The target was a (3R)-hydroxymyristoyl-ACP dehydratase, an enzyme of bacterial fatty acid synthesis, from an unclassified member of Candidatus Omnitrophota. The sequence used may be a single domain of the protein.

Target sequence: MRWLLLDQVVAVHRGKKAVTLSRVPQAPYSREVLFIEMMAQTGGLLVGAESDYNNDVIFAKIETATFTEPPAPGTALTIEASADGLAPEGGWIEGQITSSGGVVAKAKLLLMSVGRLIPESQRSIAFHDNFMNHFKVREKVTVS

The site combined helical residues around V33 and E37, a strand from I58 to A65, and loops containing R2, Y29 and I118. The binder was a 64-residue minibinder that initially had no reliable placement on the target.

Starting binder sequence: MDFPFSEKEVVKVILKLLKRNGEFPTLSMVFYELKKKNPKLPANLPNLDYVMKIIFKTVIEYSQ

The predicted pose of the binder on its target:
Amino acid sequence: MRWLLLDQVVAVHRGKKAVTLSRVPQAPYSREVLFIEMMAQTGGLLVGAESDYNNDVIFAKIETATFTEPPAPGTALTIEASADGLAPEGGWIEGQITSSGGVVAKAKLLLMSVGRLIPESQRSIAFHDNFMNHFKVREKVTVS
Amino acid sequence: MDFPFSEKEVVKVILKLLKRNGEFPTLSMVFYELKKKNPKLPANLPNLDYVMKIIFKTVIEYSQ
Repeated sequence: MRWLLLDQVVAVHRGKKAVTLSRVPQAPYSREVLFIEMMAQTGGLLVGAESDYNNDVIFAKIETATFTEPPAPGTALTIEASADGLAPEGGWIEGQITSSGGVVAKAKLLLMSVGRLIPESQRSIAFHDNFMNHFKVREKVTVS
Repeated sequence: MDFPFSEKEVVKVILKLLKRNGEFPTLSMVFYELKKKNPKLPANLPNLDYVMKIIFKTVIEYSQ
């Protein structure tokens, strides 16, 4: 379910930015909530890289969020999550979703990197082997 | 302006989804269940932030 929000992990530039691809969903959930989840999952990839995906990542707070008129379902989306430096415990992530028509959503999110607080089956942002292998996440991580 | 569910009601939804699915729910899963109970629930910043804080608190408390 969770990884169905993202189509592809494009890149994770350690400590700087993660980029993913998706599409506007036709799911019954509100599109604003789904867009927040897309930015949070993309930010989780960025934060998770600091522990080589060994720590859990918890989505702790939405500080700001803005949305434009959403494009039609199926429209291609680029999701970016960026930070100006990350501490080992996580930090603030600037999320942005764009389409060919421009900005779709922006958010400022607090993500926390915590030790293994909960069993893998109960994680809110999980980097289990099936997810990591499907998206080839570790292969996309670079240091710049 | 006023969120129509108590914190206790939101926690019940979180734990129900945890039990049903074997993992803590995402924000979108919790919001979907809440909108089934109250279709007028807006997906605005205050409501998203409030629900996300409850999920975070529940995850931490359940893990201890």

All structures and binding outcomes here came from computer prediction, and none was measured in the laboratory.

## Variant 1: S28V and M52L

Binder S28 lay in helix 2 and M52 in helix 3, neither with assignable contacts. With S28V and M52L, the design was expected to be a much stronger binder and became the best design so far. V28 packed against target V33, L34 and E37, while L52 lay along the strand from F59 to I62. Two hydrophobic anchors probably helped seat the helices, though their separate contributions were unknown.

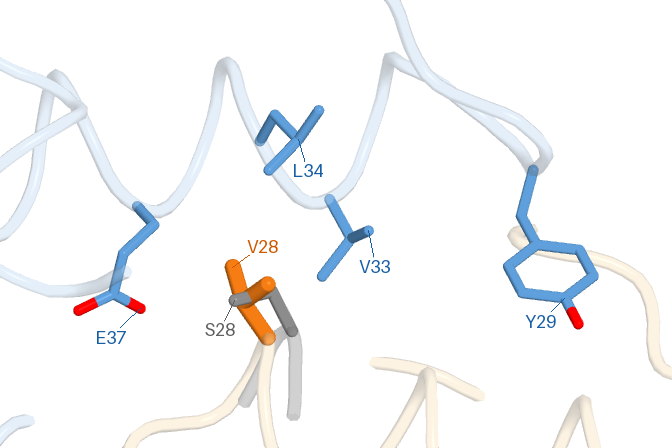
Binder S28V near target Y29, V33, L34 and E37, with the old side chain gray, the new one orange and target residues blue. In every panel, a dashed line is a polar contact in that particular model; the description keeps to bonds found in a majority of the models.

## Variant 2: F24M

F24, in a binder loop, rested on target I118. The F24M variant came out behind in the prediction. Methionine left I118 and only grazed target R2, suggesting that a flexible chain could not replace the broad aromatic ring.

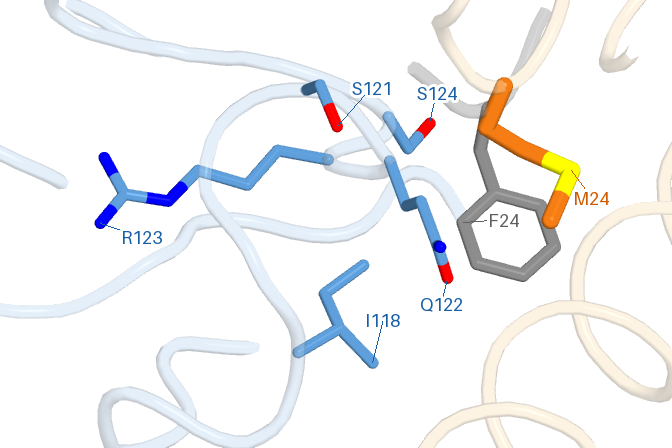
Binder F24M with target I118 and S121 to S124.

## Variant 3: L18I and L52Y

L18 in binder helix 1 touched target Q122, and L52 covered target F59 to I62. Together, L18I and L52Y were predicted to be very harmful. The binder no longer docked reliably. Tyrosine may have crowded the strand, or isoleucine may have disturbed helix 1.

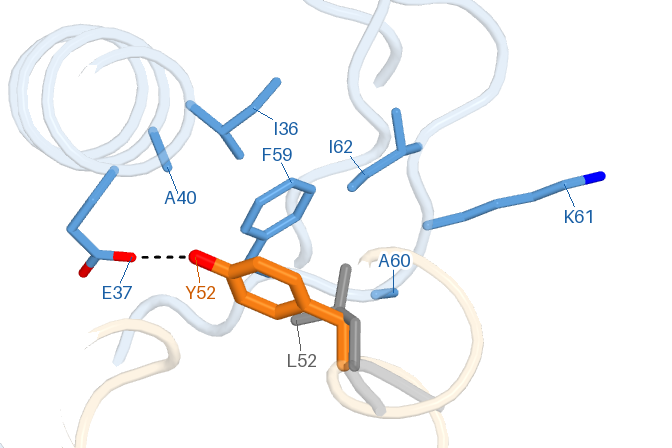
Binder L52Y with target I36, E37, A40 and F59 to I62.

## Variant 4: E23K

Binder loop residue E23 formed a salt bridge with target R2 and a hydrogen bond to H128. E23K was expected to give a weaker binder. Lysine only brushed target S121 and Q122, and binder T26 also lost contact with R2. A positive charge was probably unwelcome beside that arginine.

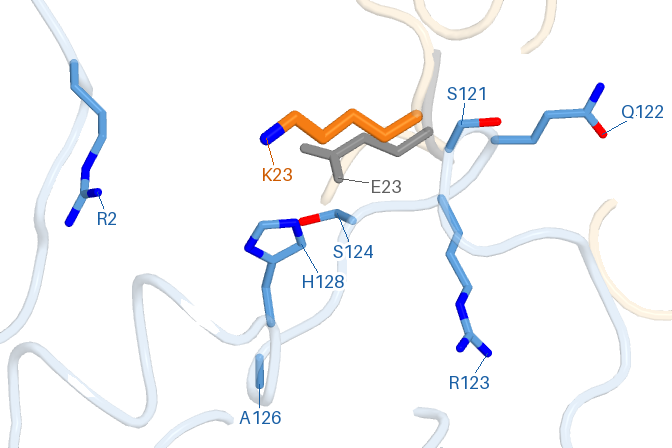
Binder E23K with target R2, S121 to S124, A126 and H128.

## Variant 5: S63V

S63, near the end of binder helix 3, touched target L117 and hydrogen-bonded to its backbone. S63V was predicted to be harmless, with no real gain, and was not kept. Valine packed on target L117 and I118, so added nonpolar contact may have offset the lost hydrogen bond.

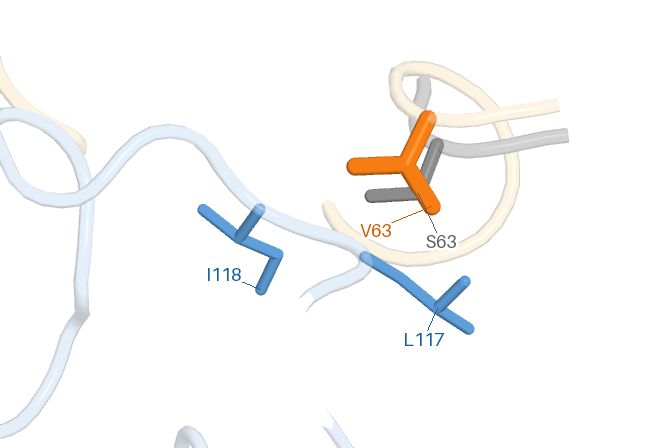
Binder S63V with target L117 and I118.

## Variant 6: T26V and V59E

Binder loop residue T26 contacted target R2 and E37, while V59 in helix 3 lightly touched I58 and L117. The variant with T26V and V59E came out behind in the prediction.

V26 kept only E37, whereas E59 packed on target I58 and hydrogen-bonded to S124. Binder V28 gained target Y29, but F24 lost target I118 and Y32 lost target S30 and V33. The new hydrogen bonds apparently did not make up for these losses, which could have stemmed from either substitution.

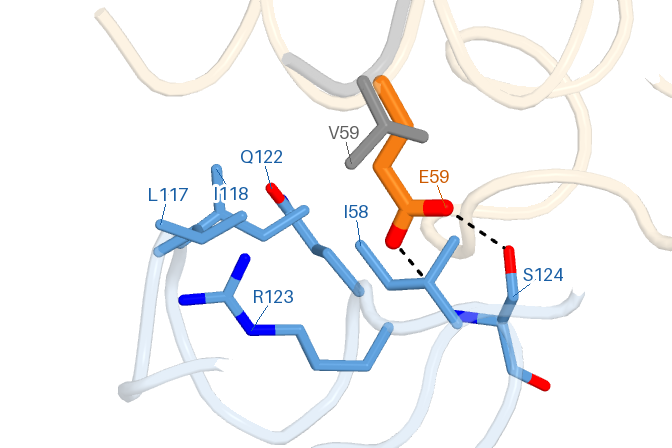
Binder V59E with target I58, L117, I118 and Q122 to S124.

## Variant 7: L27K

L27 in binder helix 2 sat against target V33. L27K was expected to make a far weaker binder. No dependable binding arrangement remained, plausibly because a charged group was costly to bury against a nonpolar surface.

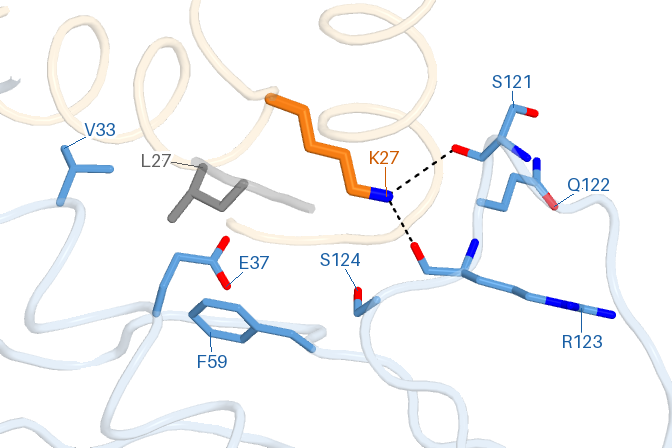
Binder L27K with target V33, E37, F59 and S121 to S124.

## Variant 8: F24L

F24L replaced the binder loop's aromatic ring, which lay on target I118, with leucine. The substitution was predicted to be very harmful. L24 contacted target S124 instead, and binder Y32 lost its hydrogen bond to target S30. Taken with F24M, this suggested that the position needed the ring's size or shape as well as hydrophobicity.

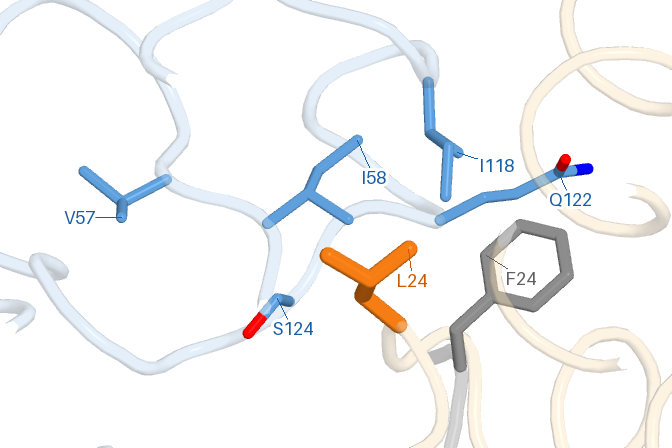
Binder F24L with target V57, I58, I118, Q122 and S124.

## Variant 9: G22L

Binder loop residue G22 made only faint contact with target S121 and Q122. G22L came out far behind in the prediction. Leucine skimmed target I125, while binder E23 lost its salt bridge and both L27 and Y32 lost target V33. Glycine allows backbone angles that other residues disfavor, so it may have shaped the loop for its neighbors.

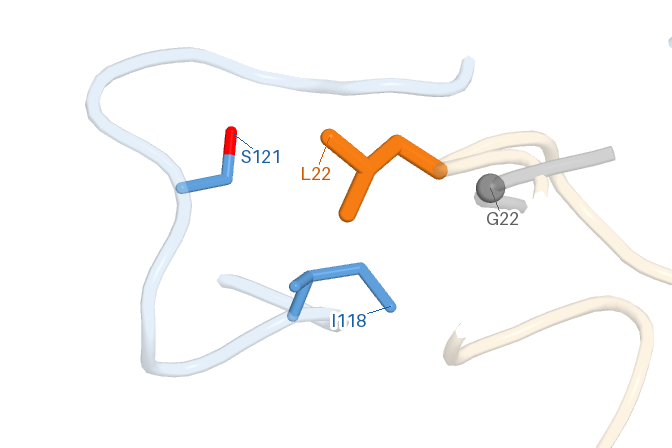
Binder G22L with target I118 and S121.

## Variant 10: F56I

F56 in binder helix 3 packed against target I58, A60 and M112. With F56I, the design was expected to be a much weaker binder. Its placement became uncertain, perhaps because the smaller, branched isoleucine could not span the hydrophobic patch that the ring had covered.

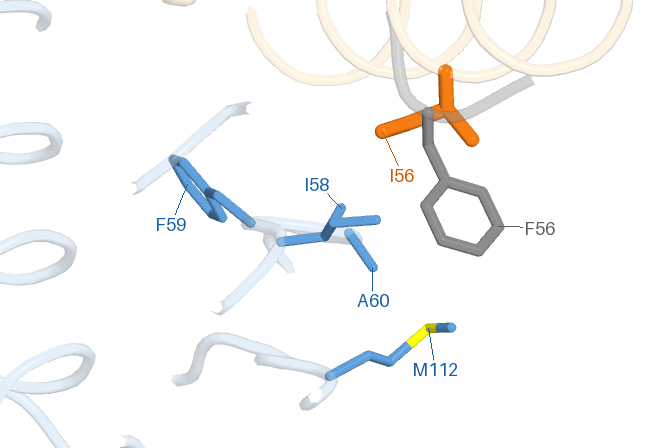
Binder F56I with target I58, F59, A60 and M112.

## Variant 11: D49N

D49 in binder helix 3 formed a salt bridge with target K61 and a hydrogen bond to the backbone of I62. D49N was predicted to be helpful and was carried forward in the best design so far.

Asparagine kept the backbone bond and also packed on I62. Binder L48 gained contact with I62, and Y62 hydrogen-bonded to target Q122. Binder F56 lost target A60, but a close approach between the like charges of binder K53 and target K61 also disappeared. A neutral amide may have settled against the strand more easily, making the salt bridge dispensable.

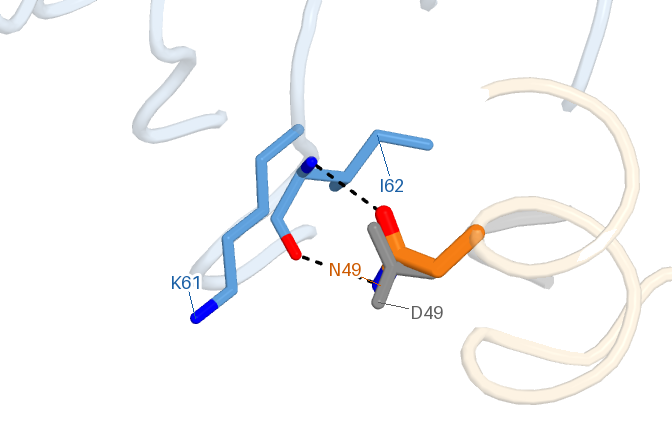
Binder D49N with target K61 and I62.

## Variant 12: K36R

K36 in binder helix 2 just reached target Y29. K36R came out about level in the prediction and was not adopted. Arginine made the same glancing contact, as might be expected when the charge is conserved at the edge of an interface.

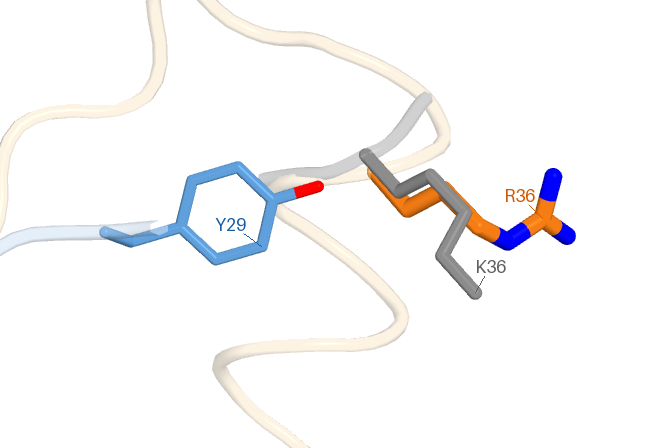
Binder K36R with target Y29.

## Variant 13: L27I

L27I exchanged the binder leucine resting on target V33 for its isomer. The variant was expected to be a weaker binder. Isoleucine packed on target F59 instead, and binder Y32 lost its hydrogen bond to target S30. Branching close to the backbone may have shifted how helix 2 sat.

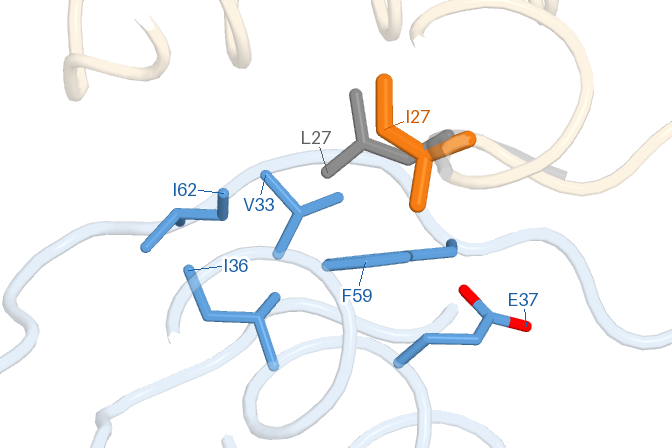
Binder L27I with target V33, I36, E37, F59 and I62.

## Variant 14: L27V and I60M

Binder L27 contacted target V33, and I60 in helix 3 grazed L117. The combination of L27V and I60M was predicted to be harmful.

V27 moved to target F59, and M60 made no consistent contact. Binder V28 gained target Y29, but K35 lost it, and Y32 lost target S30 and L34. The resemblance to L27I suggested that position 27 preferred leucine's shape, although I60M may have contributed.

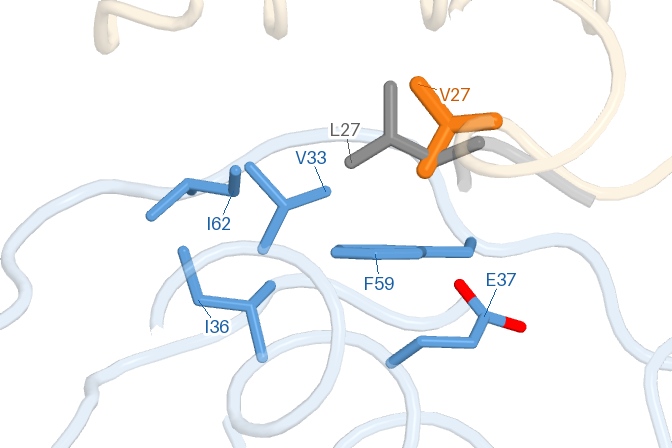
Binder L27V with target V33, I36, E37, F59 and I62.

## Variant 15: L48N

L48 in binder helix 3 bridged target V33 and I62. In the prediction, L48N fell far behind. Asparagine touched target V33, I36 and I62 only lightly, while binder Y32 lost target S30 and L34, and L45 lost target T64. A polar amide probably filled this hydrophobic gap poorly, loosening both helices.

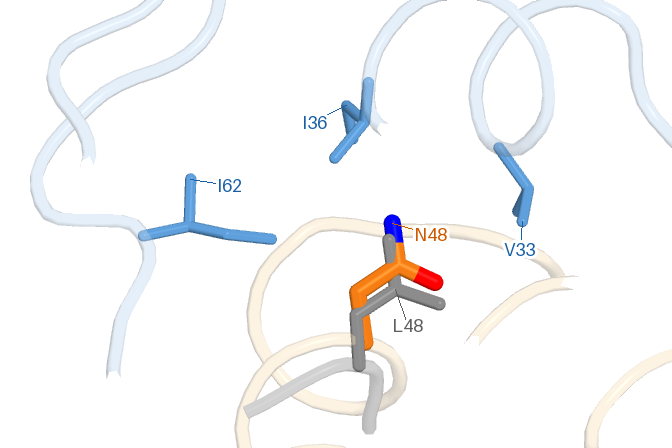
Binder L48N with target V33, I36 and I62.

## Variant 16: N21H and Y32N

N21 in binder helix 1 brushed target M1. Y32 in helix 2 packed on target P28, Y29, V33 and L34 and hydrogen-bonded to the backbone of S30. With N21H and Y32N, a weaker binder was expected.

H21 had no lasting contact, N32 only grazed target Y29, and binder F24 lost target I118. Removing tyrosine's broad footprint was the likelier cause, but neither substitution was tested alone.

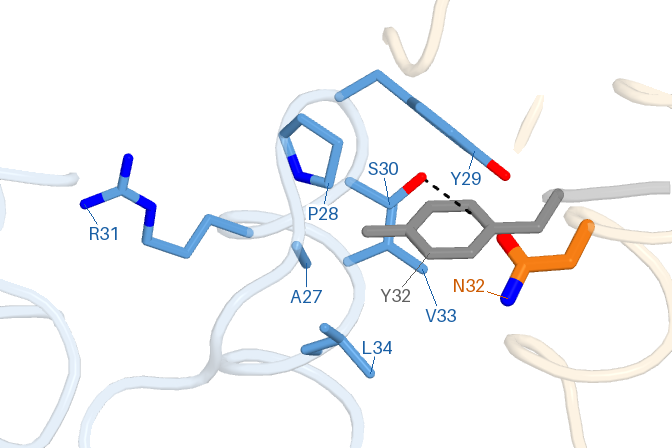
Binder Y32N with target A27 to R31, V33 and L34.

## Variant 17: L48G and Y62F

In binder helix 3, L48 packed on target V33 and I62, and Y62 hydrogen-bonded to Q122. L48G with Y62F was predicted to be very harmful. The binder had no well-defined position on the target. Glycine removed a hydrophobic side chain and tends to destabilize helices, which fitted the L48N result, but losing the tyrosine hydroxyl could also have mattered.

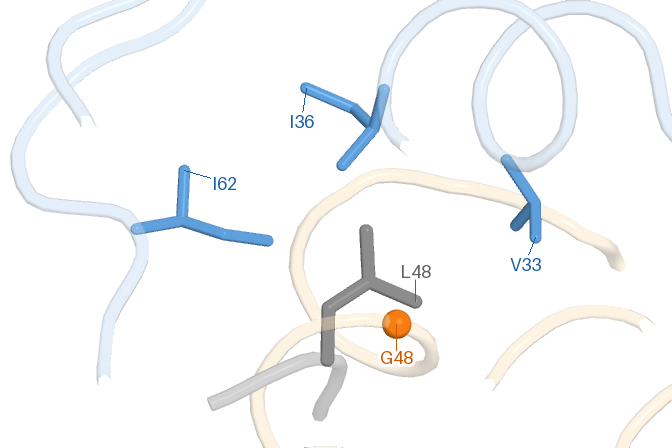
Binder L48G with target V33, I36 and I62.

## Variant 18: E23Q

In the best design so far, binder E23 lay against target S124 and no longer showed its earlier salt bridge. E23Q was predicted to be harmless but no improvement, and was not retained. Glutamine hydrogen-bonded to target R2 and packed on R2 and Q122. Alongside E23K, this suggested that avoiding a positive charge mattered more than supplying a negative one.

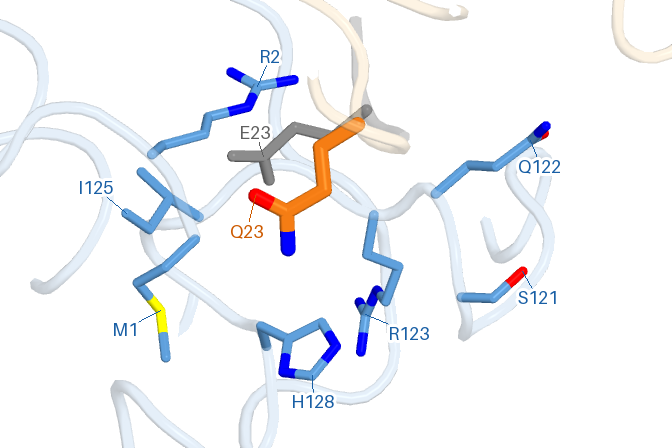
Binder E23Q with target M1, R2, S121 to R123, I125 and H128.

## What the target wants from a binder

The best design overall was variant 11, carrying S28V, M52L and D49N. It had a confidently modelled interface and was expected to be a much stronger binder than the starting design.

Final binder sequence: MDFPFSEKEVVKVILKLLKRNGEFPTLVMVFYELKKKNPKLPANLPNLNYVLKIIFKTVIEYSQ

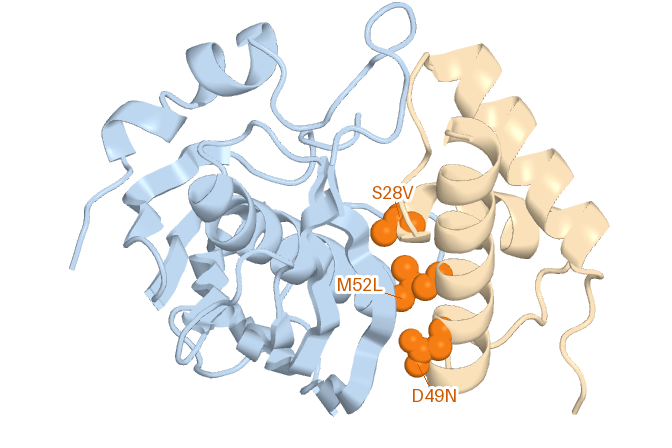
The final complex, with the target pale blue, the binder pale orange and side chains that differ from the start as orange spheres.

The predictions favored a closely fitted hydrophobic center. Binder L27, V28 and L48 gathered around target V33, while L48, L52 and F56 covered the strand from target I58 to I62. Leucine was preferred at 27 and 48, and the evidence for V28 and L52 came from their joint introduction. Phenylalanine was favored at 24, against target I118, and at 56, against I58 and M112. Binder Y32 appeared to support the rim around target Y29 and S30.

Among the polar contacts, the predictions favored neutral asparagine at binder position 49, hydrogen-bonded to the backbone of target I62. They tolerated glutamine at 23, arginine at 36 and valine at 63. They disfavored lysine at 23, charged or polar residues in the hydrophobic center, leucine in place of G22, and smaller or differently branched replacements for the anchoring rings and leucines.